Mutating a minibinder against a Spirosoma LuxR-family regulator

The target is a LuxR-family transcriptional regulator from Spirosoma, possibly a single domain of it.

Target sequence: MMQLPARLPVDGQYMTPRESEIVWLYAQGLSATQIAERLNVSSKTINRHCENIRARFGLRGYHALLQFALKIRPELEKWVNSPIKMGKLAY

Starting minibinder sequence: MAAVIASFEAQRRSLKAQFEDVAANLEVEPQTLADMRGNLRGIAKVTRDLKTKPLTDREQEVDVQLVEILLKSVRDHVRKAREAAAAQ

In silico complex, binder last:
Amino acid sequence: MMQLPARLPVDGQYMTPRESEIVWLYAQGLSATQIAERLNVSSKTINRHCENIRARFGLRGYHALLQFALKIRPELEKWVNSPIKMGKLAY
Amino acid sequence: MAAVIASFEAQRRSLKAQFEDVAANLEVEPQTLADMRGNLRGIAKVTRDLKTKPLTDREQEVDVQLVEILLKSVRDHVRKAREAAAAQ
């Protein structure tokens, strides 16, 4: 059974598993508040991660992050589906 | 694609008029107004990209989805503002 990759390569950069989770949920149409609830963290924590993602990939504004998430959705689907089975990693 | 772009342009014009109405006549949180305004600008920009840029099929699909999400967001904000006003 393959483990989740520590990073997801995107445009010559990498995303951490936490960043990949957040971007995946944005691609599903969730708001920052809904993502925070899903991941059991504060909205402030989600906003901080989004700022870091935008800075790493040179994304400006809310629409750029959502466009990015939609662009890489096929890679995210592979990442999400490969290692997660019935809500548990690694079996 | 021409039909999809025309639909987006028509929807944006309608929602921009509704936004101006709710901004002028109802109490709406300033951040919500800012979000609606930014989304209306984003819809215009992305729709123009669909019309004028040599996009791949995948890039077109992404931008169509993006416009659809932004349109829905503005519609939902207008609806909520009007529902809140009616409840007062």

All structures and binding outcomes here are computed predictions, not laboratory measurements.

What happens when the binder's valine 62 and glutamine 65 both become tyrosine? On helix 3, Val62 rests against target Leu70 and Lys71, while Gln65 only grazes that leucine. Predicted affinity decreases sharply, and no reliable bound structure emerges. Two large rings may crowd this surface, though neither can be blamed alone. The starting design remains the baseline, the design to beat.

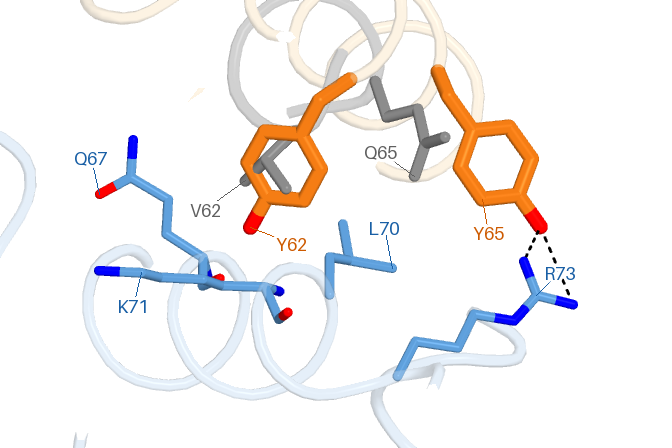
Valine 62 and glutamine 65 to tyrosine, with old side chains gray, new ones orange, and target Gln67, Leu70, Lys71 and Arg73 blue. Each close-up shows one of several predicted models, with close polar atoms joined by dashes; the discussion ignores those that don't recur across predictions.

What does asparagine 39 to aspartate do? Asn39, on binder helix 2, hydrogen-bonds to target His63. Predicted affinity is essentially unchanged, so the mutation is not kept. Aspartate makes the same bond, and its charge seems to add little.

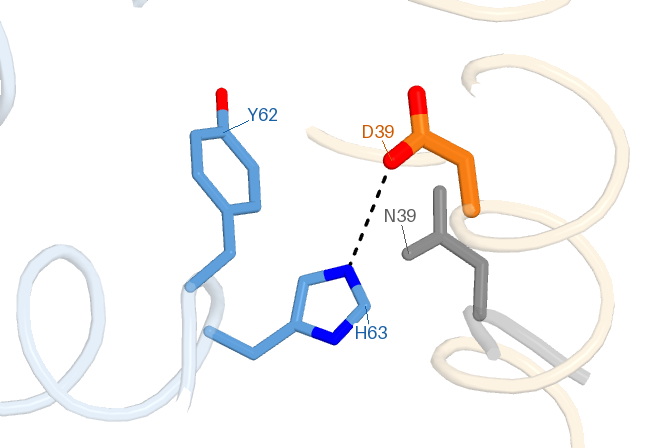
Asparagine 39 to aspartate, beside target Tyr62 and His63.

And asparagine 39 to isoleucine? This replaces the polar partner of target His63 with a hydrocarbon. The variant is expected to bind about as well as the baseline, which stands. Ile39 makes no lasting contact, but binder Leu70 now meets target Tyr62, perhaps offsetting the lost bond.

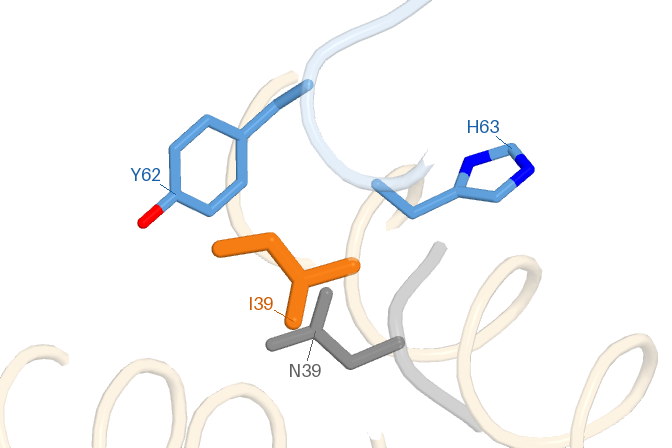
Asparagine 39 to isoleucine, beside target Tyr62 and His63.

How does leucine 70 to tyrosine fare? The binder's Leu70, on helix 3, lies against target His63. The variant is expected to be a weaker binder. The ring reaches target Tyr62, His63 and Leu66, but binder Asn39 loses its bond to the histidine. The extra bulk may disturb the local fit even as it touches more surface.

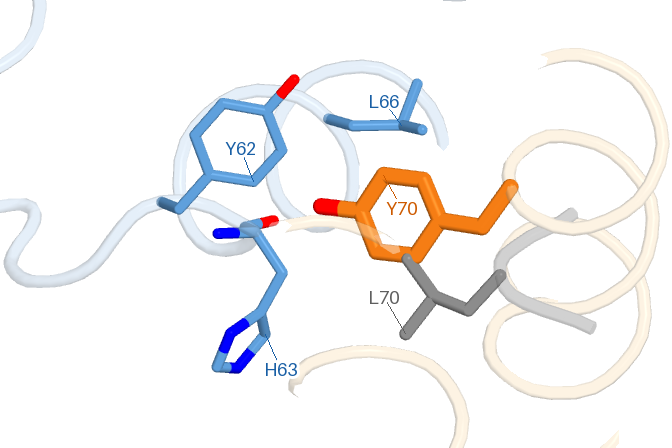
Leucine 70 to tyrosine, with target Tyr62, His63 and Leu66.

What about arginine 58 to histidine together with leucine 66 to isoleucine? On helix 3, Arg58 hydrogen-bonds to the backbone of target Leu70 and touches Pro74, while binder Leu66 contacts target Leu66 and Gln67. The pair is predicted to destabilize the complex severely, and the binder cannot be placed with confidence. Histidine may lack the reach, or isoleucine's branch near the backbone may fit poorly.

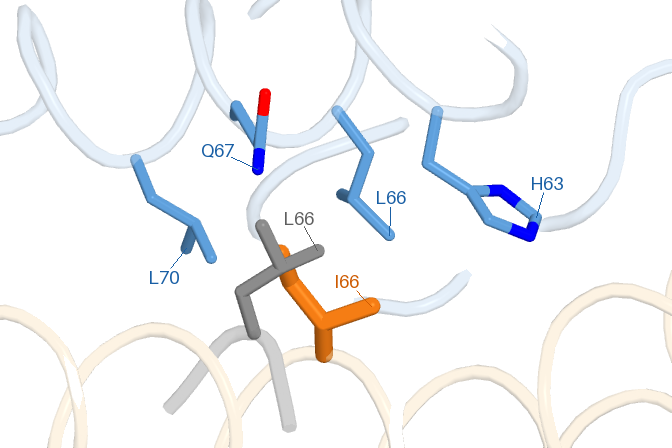
Leucine 66 to isoleucine, with target His63, Leu66, Gln67 and Leu70.

What does arginine 58 to threonine do on its own? The arginine spans the gap to the target's Leu70 backbone and Pro74. Predicted affinity decreases. Thr58 has no stable partner, probably because it is too short to reach that backbone.

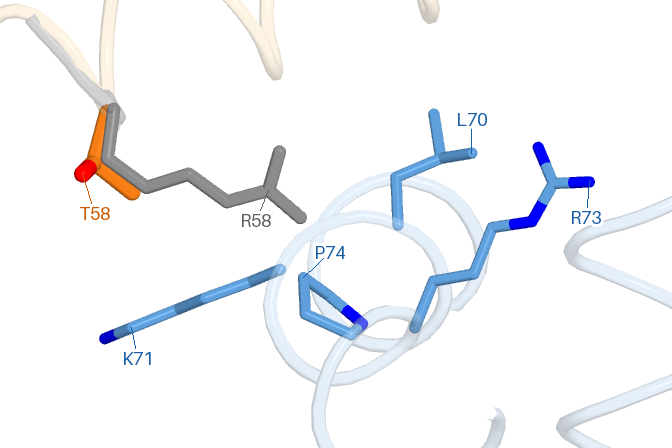
Arginine 58 to threonine, with target Leu70, Lys71, Arg73 and Pro74.

What follows from leucine 70 to histidine? The binder leucine's contact is target His63. This variant is expected to be a much weaker binder, and its position on the target is uncertain. A polar ring may be a poor substitute for a flexible, nonpolar side chain here.

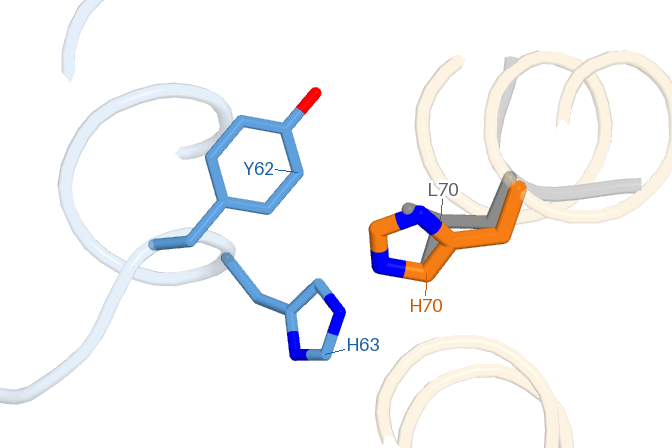
Leucine 70 to histidine, with the two designs superimposed beside target Tyr62 and His63.

How does glycine 38 to glutamine turn out? Gly38, on binder helix 2, only brushes target His63. Predicted affinity increases, and this design becomes the baseline. Gln38 lies against target Tyr62, so the gain plausibly comes from covering surface that glycine cannot reach. Glutamine also generally favors a helix more than glycine does.

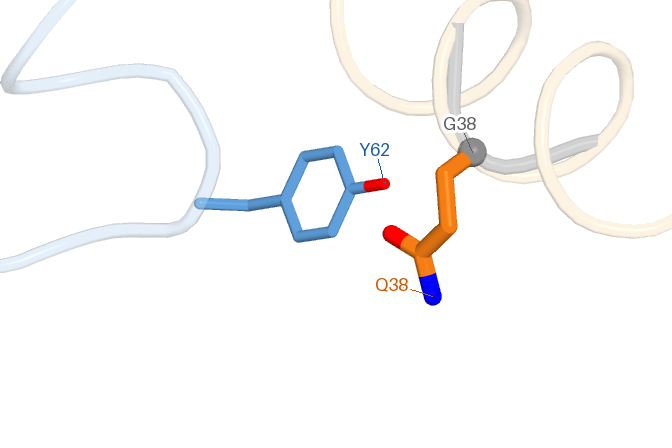
Glycine 38 to glutamine, with the two designs superimposed beside target Tyr62.

What comes of aspartate 35 to leucine with arginine 58 to leucine? Asp35, on helix 2, skims target Tyr62, and Arg58 now bonds to the backbone of target Leu70 and Lys71. Together the mutations are predicted to destabilize the complex. Neither new leucine holds a contact, and binder Gln38 leaves target Tyr62. Losing the arginine's bonds is a likely cause, given the threonine round, but position 35 may contribute.

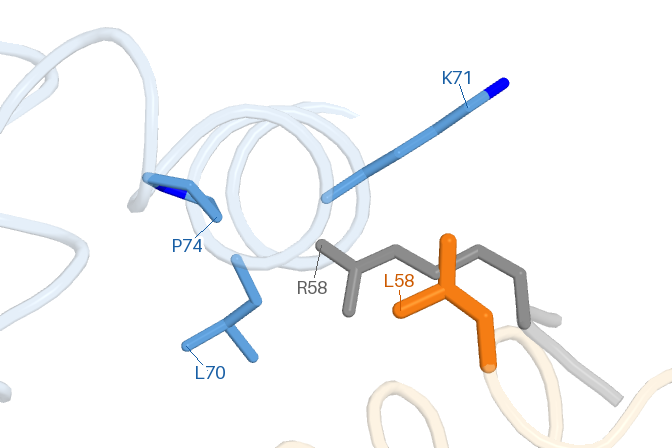
Arginine 58 to leucine, with target Leu70, Lys71 and Pro74.

What about leucine 70 to phenylalanine? In the baseline, this binder leucine still leans on target His63. Predicted affinity decreases greatly. Phe70 touches the same histidine, so the contacts do not explain the loss, though the tyrosine and histidine rounds also suggest that rings fit badly here.

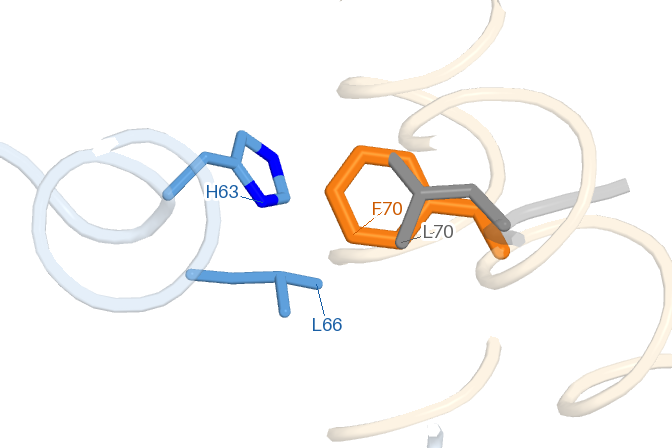
Leucine 70 to phenylalanine, with target His63 and Leu66.

What happens with leucine 66 to phenylalanine plus leucine 70 to glycine? Binder Leu66 sits against target Leu66, Gln67 and Leu70, and binder Leu70 against His63. The result is expected to be a far weaker binder. Phe66 meets target His63, Leu66 and Gln67, while Gly70 holds no contact. Target His63 bonds to the backbone of binder Gln38 instead of to Asn39. Glycine may leave a gap and loosen the helix, but this round cannot separate the two mutations.

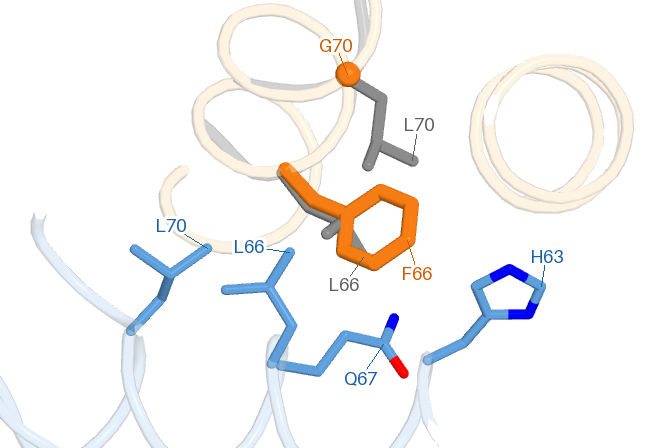
Leucine 66 to phenylalanine and leucine 70 to glycine, with target His63, Leu66, Gln67 and Leu70.

What is the effect of valine 62 to alanine? Binder Val62 nestles among target Gln67, Leu70 and Lys71. The mutation is predicted to destabilize the complex strongly, leaving no dependable bound arrangement. Alanine is probably too small to fill the space that valine occupies.

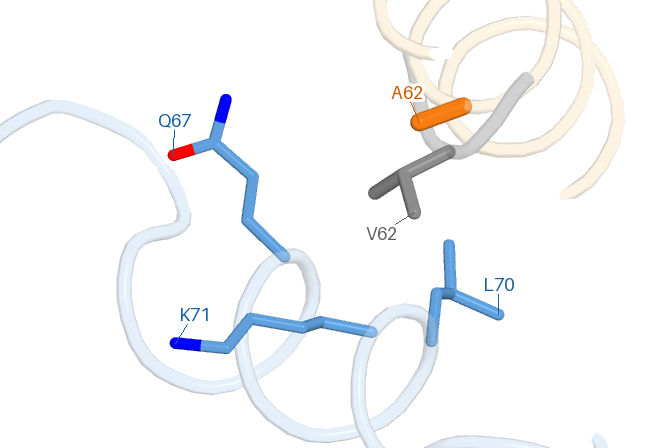
Valine 62 to alanine, with target Gln67, Leu70 and Lys71.

Where does aspartate 63 to tyrosine lead? Asp63, on binder helix 3, hydrogen-bonds to target Gln67. Predicted affinity decreases steeply. Tyr63 hardly meets the glutamine, and the cost may come from the missing bond, the lost charge or the ring's bulk.

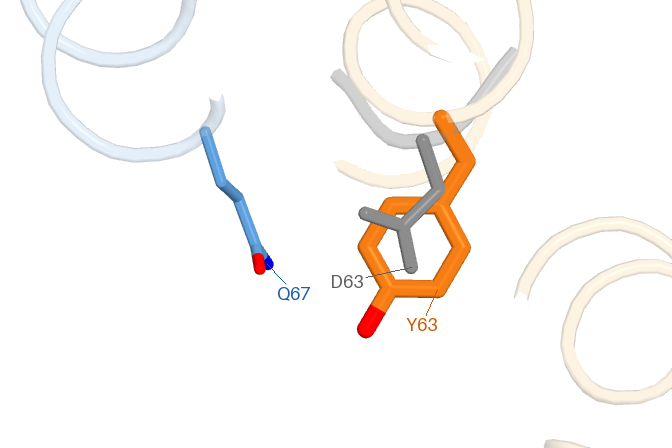
Aspartate 63 to tyrosine, beside target Gln67.

And glutamine 65 to tryptophan? In this baseline, binder Gln65 rests on target Leu70. A much weaker binder is expected. Trp65 keeps that contact and adds target Arg73, so the contacts alone give no reason for the drop. The large ring may be hard to accommodate.

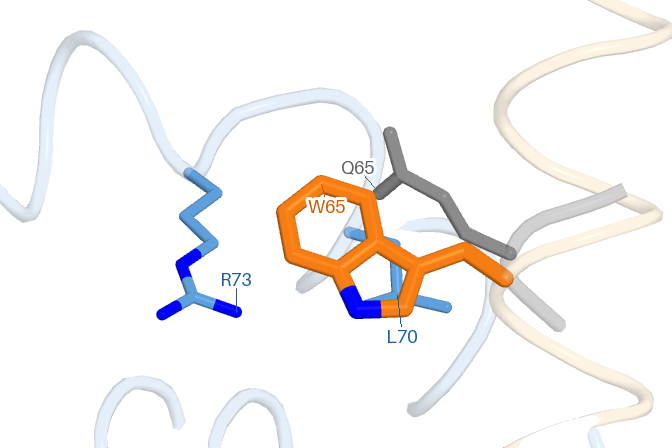
Glutamine 65 to tryptophan, with target Leu70 and Arg73.

How does leucine 66 to tyrosine compare with the baseline? The binder leucine touches target Leu66, Gln67 and Leu70. The mutation is predicted to destabilize the complex. Tyr66 trades target Leu70 for His63, while binder Gln38 loses target Tyr62 and binder Asp63 loses its bond to Gln67. Making room for the ring with its polar hydroxyl may shift the binder.

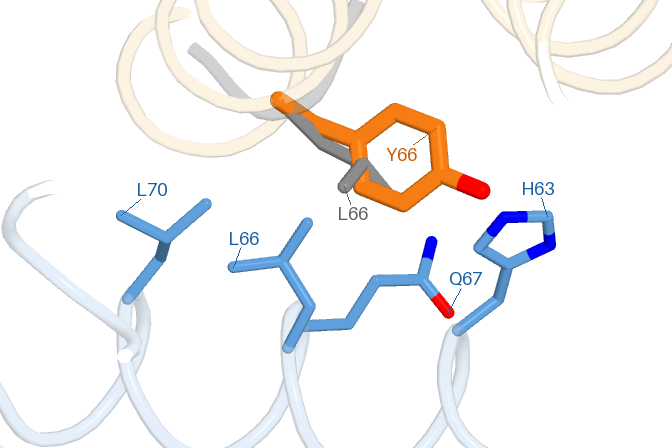
Leucine 66 to tyrosine, with target His63, Leu66, Gln67 and Leu70.

What do glutamine 65 to phenylalanine and leucine 70 to serine do together? The original residues contact target Leu70 and His63, respectively. Predicted affinity decreases by a wide margin, with no trustworthy model of the complex. Either the added bulk at 65 or the lost nonpolar contact at 70 could be responsible.

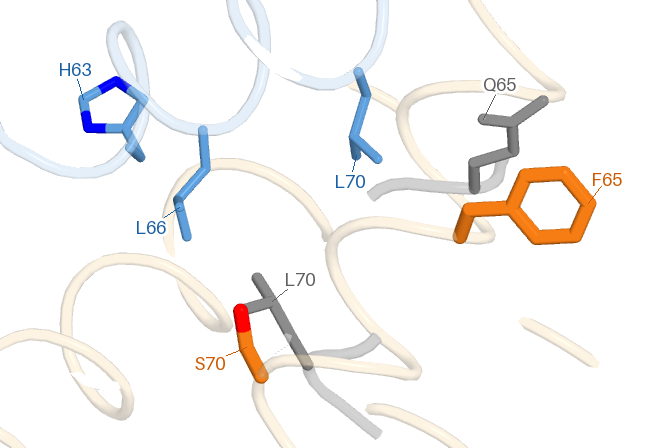
Glutamine 65 to phenylalanine and leucine 70 to serine, with target His63, Leu66 and Leu70.

What about asparagine 39 to aspartate with leucine 66 to phenylalanine? Binder Asn39 bonds to target His63, and binder Leu66 meets target Leu66, Gln67 and Leu70. The pair is predicted to stabilize the complex, and both mutations join Gln38 in the baseline. Asp39 keeps the bond, and Phe66 adds target His63 to the leucine's contacts, although binder Asp63 no longer bonds to Gln67. The nonpolar ring may cover this patch more fully, unlike tyrosine, which lets go of target Leu70. Still, Phe66 is never tested alone, and Asp39, neutral earlier, may help in this setting.

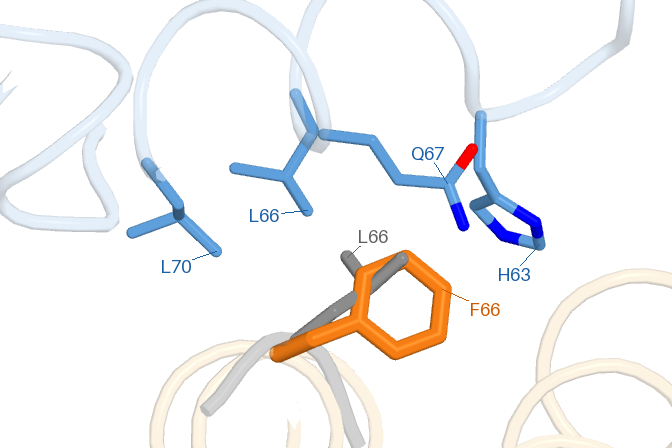
Leucine 66 to phenylalanine, with target His63, Leu66, Gln67 and Leu70.

What results from glutamine 38 to histidine with phenylalanine 66 to serine? Binder Gln38 lies on target Tyr62, and Phe66 spans target His63, Leu66, Gln67 and Leu70. The variant is expected to be a far weaker binder, and no convincing bound structure is found. Small, polar serine probably leaves the middle of the interface unfilled, though the histidine may share the blame.

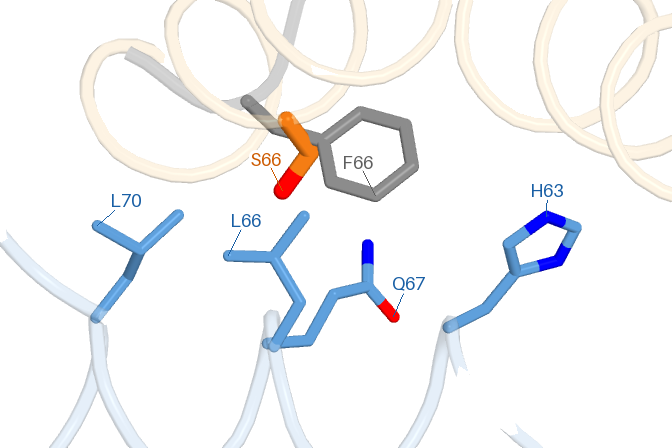
Phenylalanine 66 to serine, with target His63, Leu66, Gln67 and Leu70.

The best design overall carries glycine 38 to glutamine, asparagine 39 to aspartate and leucine 66 to phenylalanine. It is expected to be a much stronger binder than the starting design, and its interface is modelled with confidence.

Final sequence: MAAVIASFEAQRRSLKAQFEDVAANLEVEPQTLADMRQDLRGIAKVTRDLKTKPLTDREQEVDVQFVEILLKSVRDHVRKAREAAAAQ

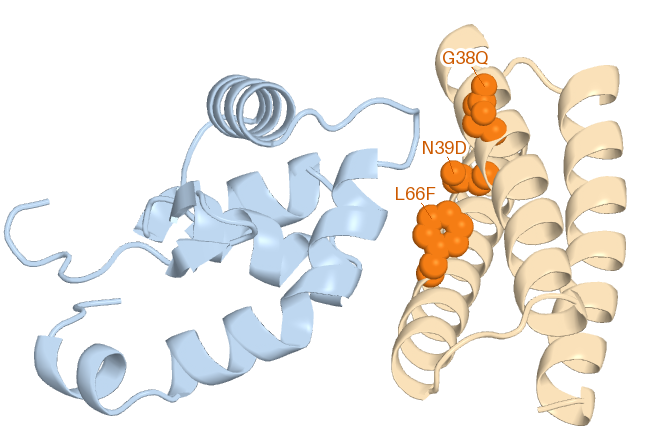
The final complex, with the target pale blue, the binder pale orange and the side chains that differ from the start as orange spheres.

What does this target want from a binder? The predictions favor a largely nonpolar face on helix 3, laid over target Leu66 and Leu70. Binder Phe66 sits at its center, flanked by Val62 on target Leu70, by Ile69 (never varied) on target Gly29, Leu66 and Leu70, and by the binder's own Leu70 on target His63. Around this face they favor polar side chains: a long arginine at 58 to reach the target backbone, glutamine at 65, Asp35 and Gln38 against target Tyr62, and Asp39, adopted together with Phe66, bonding to target His63.

They disfavor shortening the binder's Arg58, shrinking Val62, and placing tyrosine at 63 or 66, tryptophan at 65 or an aromatic ring at 70. Glycine or serine at 70 and serine at 66 also look best avoided, though each appears only alongside another mutation. Touching more of the target is not enough, since predicted affinity rises only where new packing is added while the nonpolar core keeps its fit.